The target is a DUF2333 family protein from Natrialbaceae.

Target sequence: MHPREFPADRRTNVRDQLERVERRLGQLEQTLAAVASENGRVRVAGPCTRCERSLLLARGDTLYCPCCEYRRSL

Starting minibinder sequence: SEEEEKRLARVLSEMDRKISELERAIMNGDYEEALRIAEEMLDIIENSEFLEIMARAYRLIRSIRSLLKRIIAAQ

Backbone model:
């Protein structure tokens, strides 16, 4: 049996899928680490588009990124 | 092999769907549901033929599970 040759695009696509899964999991891990350090006193909002390393947190009327200096009033 | 890559792609697509459910549970503050989803994801990887390839994802999900347990216990 000859080993099957894969089109480069197919191997790249699976590799890209795995990298995406790992990236999304890393974002959630960073977010949950921050929630844990706040003793759960924050709400989680959508992704930080500035740094892309975590989701945003909300405490009271302030929305902020636990990983960068992004911050705004709600 | 081509069949192996198809099976891996299906597992990764399922992981991507579970991550979306996990994100939603976390954004809703439903950390018990998030924990159930994280445990389902671990089971999928453990029962797959791809644990070595997915070792980093597996470690991240175990960390997420541990953090969720801490968050739940603090409430």

Every structure and outcome here reflects a computer model's view of the interface, and none is a laboratory measurement.

Each candidate is compared with the reference, the best design so far, initially the starting sequence. Near the beginning of the binder's first helix, E5 rests against target R11. Should we expect E5P to leave binding intact, or change it?

Prediction: Leave it intact. The proline only grazes target V14, and binder M27 loses touch with target V44. Proline is often tolerated in a helix's first turn, which may explain the indifference. The reference stays.

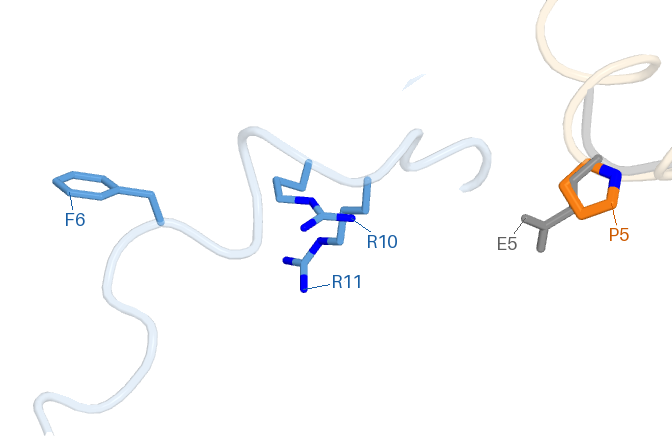
E5P beside target F6, R10 and R11, with the old side chain gray, the new one orange and target residues blue. In every panel, a dashed line is a polar contact in that particular model; some don't hold up in repeat predictions, and the text doesn't count them.

In the same helix, S13 hydrogen-bonds to target Q17, while E23 forms a salt bridge with target R24 and lies against L28. Would S13Y with E23Q help or hurt the interaction?

Prediction: Help. Y13 merely brushes Q17. Q23 gives up the salt bridge but touches target L28 and L55, and binder M27 reaches target G46. An uncharged side chain may sit more comfortably among these leucines, though neither swap can be credited alone. Both carry forward in the new reference.

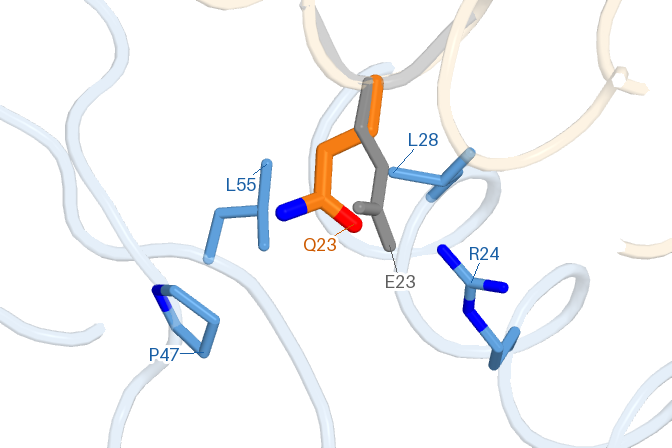
E23Q with target R24, L28, P47 and L55.

Binder I19, in the first helix, nestles against target V21, R24 and L25. S63, in the third, hydrogen-bonds to target E29. Would I19F with S63L tighten or loosen the grip?

Prediction: Loosen it. F19 trades V21 for L28, and L63 touches E29 without a hydrogen bond. Binder I64 gains target L28, but M15 loses V21 and D16 loses some contact with R20 and R24. The ring may crowd its helix, or the missing bond may matter. Neither swap is kept.

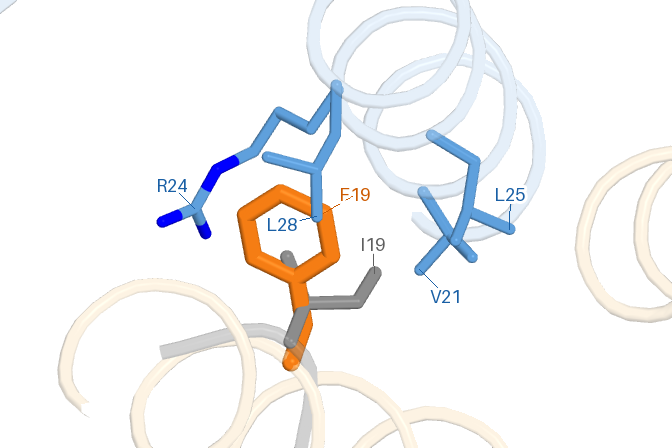
I19F with target V21, R24, L25 and L28.

In the current reference, binder E5 touches target V14 and pairs with R11, while third-helix L60 covers target E22, L25, G26 and E29. Is E5L with L60K favourable or unfavourable for binding?

Prediction: Neither; it looks neutral. L5 lies against R10 and R11, and K60 retains L25 while forming a salt bridge with E29. The new charge pair may offset what is lost. The reference is unchanged.

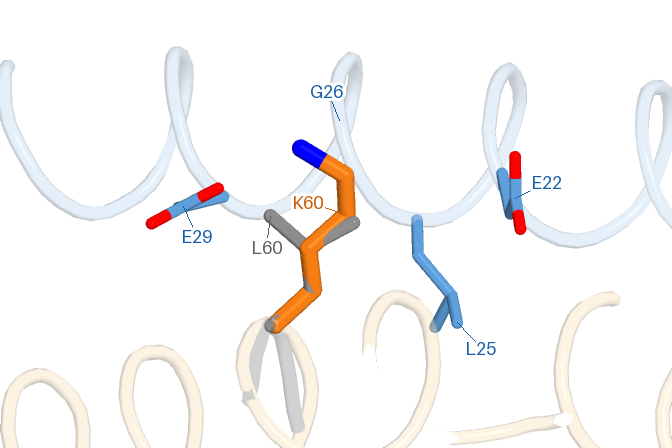
L60K with target E22, L25, G26 and E29.

A9, in the binder's first helix, only skims target V14 and Q17. Should we expect A9S to preserve binding, or alter it?

Prediction: Preserve it. The serine adds hydrogen bonding with Q17, but such bonds at an interface's edge probably just replace bonds to water. The swap is not adopted.

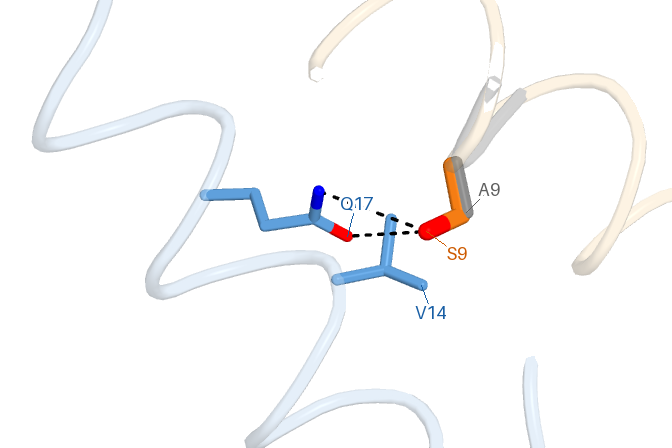
A9S with target V14 and Q17.

L67, in the binder's third helix, sits against target E29, L32 and A33. Would L67F help or hurt?

Prediction: Help. F67 touches the same residues, and the larger ring plausibly covers this mostly nonpolar patch more fully. Binder I64 gains target L28 and binder A74 reaches target N39, although E5 loses its salt bridge with R11. This candidate becomes the reference.

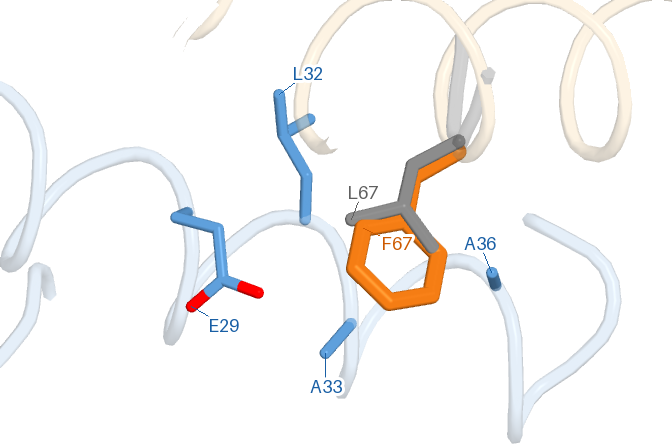
L67F with target E29, L32, A33 and A36.

First-helix L12 contacts target Q17 and L18, and binder S63 hydrogen-bonds to target E29. Would L12Y with S63R strengthen or weaken the hold?

Prediction: Neither, likely. Y12 extends to target V14, and R63 makes a salt bridge with E29. There seems to be room for both larger side chains, but together they bring no clear advantage and are set aside.

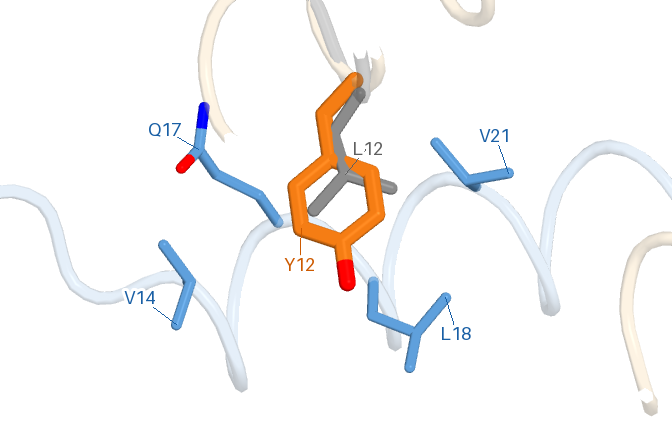
L12Y with target V14, Q17, L18 and V21.

Binder E5 now touches target R10 and V14, and F67 covers target E29, L32 and A33. Is E5L with the reversal F67L favourable or unfavourable?

Prediction: Unfavourable. L5 meets R10 and R11, and binder K6 also moves against R10. L67 keeps the ring's partners, but the I64 contact with target L28 and the A74 contact with target N39 disappear. Losing the ring may contribute, though E5L could also be responsible. The reference keeps E5 and F67.

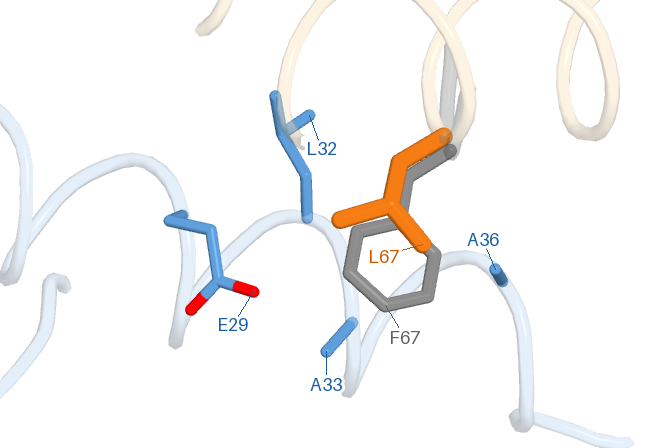
F67L with target E29, L32, A33 and A36.

I53, in the binder's third helix, scarcely reaches target L18. Should we expect I53L to leave binding intact, or change it?

Prediction: Change it, for the worse. L53 makes fuller contact with L18 and binder M27 regains target V44, while distant A74 leaves target N39. The local contacts do not explain the decline. I53 stays.

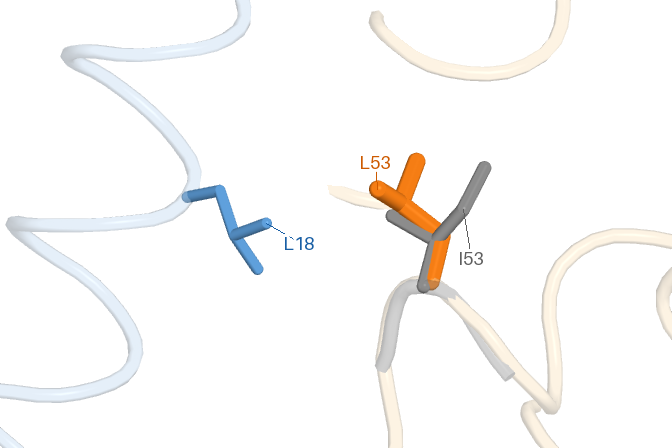
I53L with target L18.

First-helix S20 hydrogen-bonds to target R24, and third-helix R56 forms a salt bridge with target E22. Would S20T with R56K help or hurt the interaction?

Prediction: Hurt. T20 keeps the hydrogen bond, K56 touches E22 without bridging to it, and binder A74 loses target N39. Threonine's branching suits helices poorly and may play a part, but this candidate cannot separate the swaps. Both are dropped.

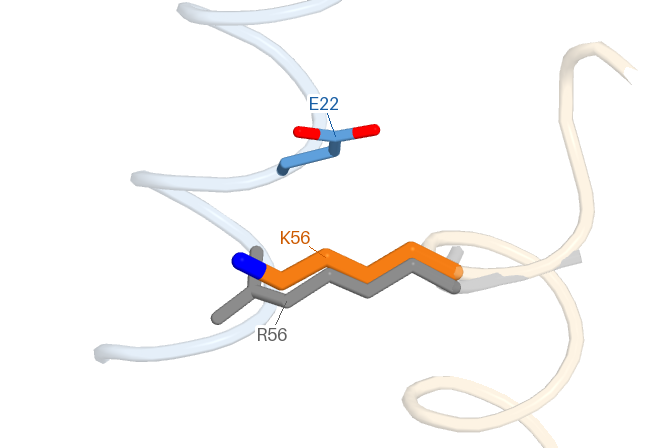
R56K with target E22.

R56G removes the binder side chain that pairs with target E22 altogether. Would it tighten or loosen the grip?

Prediction: Probably neither. Glycine hardly touches E22, so the salt bridge appears dispensable, and its loss is an unlikely explanation for the previous result. The reference stands.

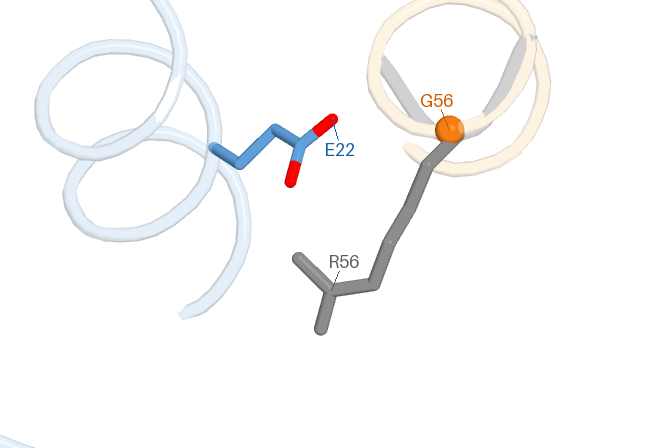
R56G with target E22.

Late in the binder's first helix, I26 fits against target L28, L32 and V44. Is I26E favourable or unfavourable for binding?

Prediction: Strongly unfavourable. E26 still meets L32 and V44 but loses L28, the binder shifts on the target, and M27 leaves target G46. The likely cost is placing a charge among hydrophobic residues with no partner to compensate for lost water. I26 is retained.

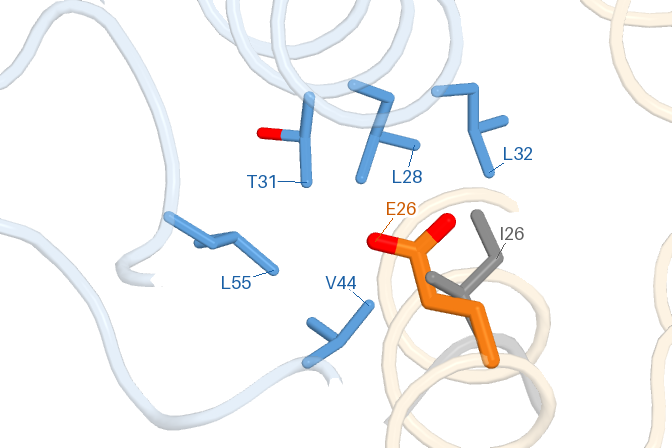
I26E with target L28, T31, L32, V44 and L55.

First-helix D16 forms salt bridges with target R20 and R24, and binder S63 hydrogen-bonds to target E29. Should we expect D16Q with S63P to preserve binding, or alter it?

Prediction: Preserve it. Q16 hydrogen-bonds to both arginines and touches target V21, perhaps substituting for the charge pairs. P63 touches E29 without bonding. Binder F67 gains target A36, while M15, L60 and I71 lose V21, E29 and L32, respectively. Proline usually strains the middle of a helix, so this tolerance deserves caution. Neither swap carries forward.

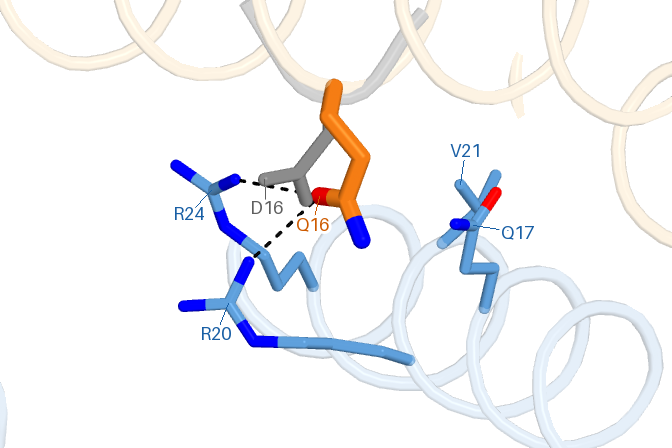
D16Q with target Q17, R20, V21 and R24.

Binder I53 has only its glancing contact with target L18. Would I53V help or hurt?

Prediction: Neither, really. Valine grazes L18 just as lightly. It shares isoleucine's branching next to the backbone, which leucine lacks, so shape may matter more here than contact. The reference is unchanged.

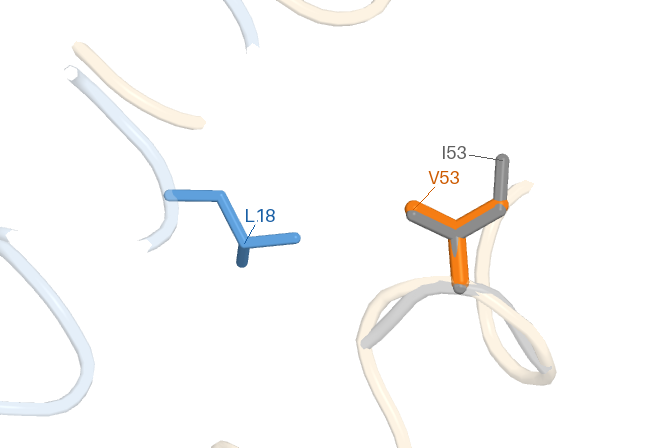
I53V with target L18.

Binder I26 touches target L28, L32 and V44, while I71, late in the third helix, touches target L32, V35 and A36. Would I26M with I71Y tighten or loosen the grip?

Prediction: Loosen it greatly. M26 keeps its partners and adds target T31, but Y71 retains only V35. Binder M27 and F67 gain V44 and A36, while R56 loses its bridge to E22 and A74 leaves N39. Tyrosine may be too bulky here, though methionine is not cleared of blame. Both isoleucines stay.

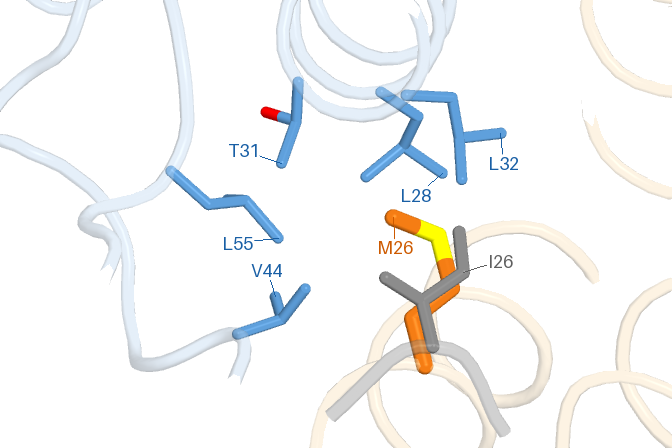
I26M with target L28, T31, L32, V44 and L55.

R56I puts a hydrophobic side chain where the binder's arginine pairs with target E22. Is it favourable or unfavourable?

Prediction: Neither; it appears neutral. I56 leans on E22 without a charge pair, and binder I64 loses target L25. Position 56 again seems undemanding, and the reference keeps arginine.

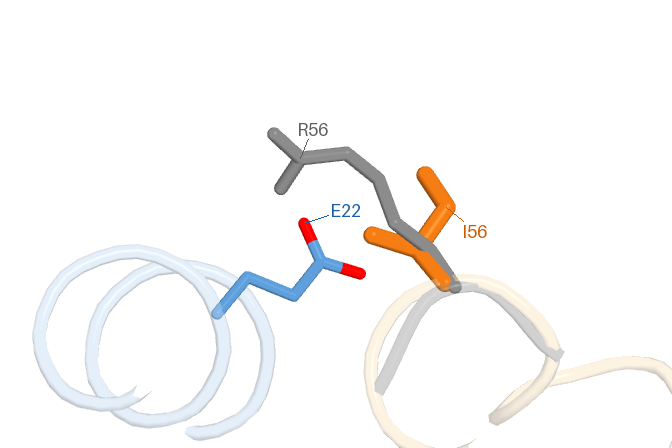
R56I with target E22.

R56E reverses the binder's charge at that same salt bridge with target E22. Should we expect it to leave binding intact, or change it?

Prediction: Leave it intact. E56 touches E22 despite their like charges, perhaps because surrounding water softens the repulsion. The swap is not adopted.

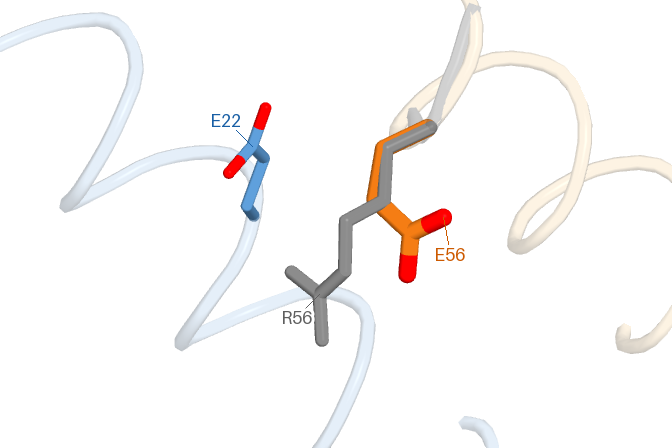
R56E with target E22.

Binder E5 rests against target R10 and V14. Would E5L, on its own, help or hurt the interaction?

Prediction: Hurt. L5 touches R10 and R11, binder K6 comes close to the similarly charged target R10, and A74 loses target N39. That repulsion may contribute, but the effect seems to depend on context, since proline here, and leucine alongside L60K, were tolerated in earlier references. E5L could also account for the decline seen with F67L. The reference stays.

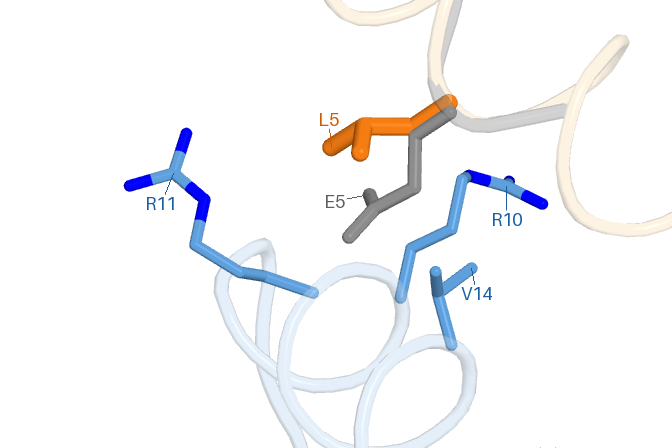
E5L with target R10, R11 and V14.

The best design overall carries S13Y, E23Q and L67F. It is predicted to bind far better than the starting design, with a confidently modelled interface.

Final sequence: SEEEEKRLARVLYEMDRKISELQRAIMNGDYEEALRIAEEMLDIIENSEFLEIMARAYRLIRSIRSFLKRIIAAQ

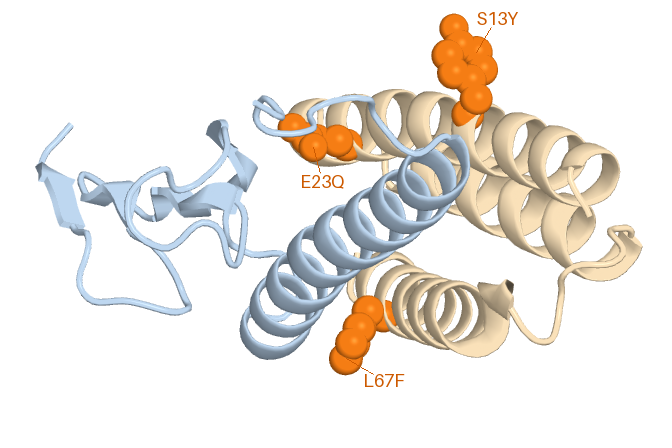
The final complex, with the target pale blue, the binder pale orange and side chains that differ from the start as orange spheres.

The predictions favor a binder that covers the target's hydrophobic stripe of V21, L25, L28 and L32 with well-fitted nonpolar side chains. Binder I19, L22, I26, I64, F67 and I71 form the heart of that surface. The clearest evidence supports a hydrophobic residue at 26 and phenylalanine over leucine at 67. Tyrosine at 13 with uncharged glutamine at 23 is favored as a pair.

Polar partners for target R20 and R24, at binder positions 16 and 20, suit the modelled interface, but salt bridges seem secondary. Position 56 accepts very different residues, and new polar bonds from 9, 60 or 63 bring no predicted gain in the candidates tried.

Above all, the predictions argue against an acidic residue at 26 and against combining I26M with I71Y. They also disfavor leucine at 53, leucine at 5 in the final design, and the pairs I19F with S63L and S20T with R56K.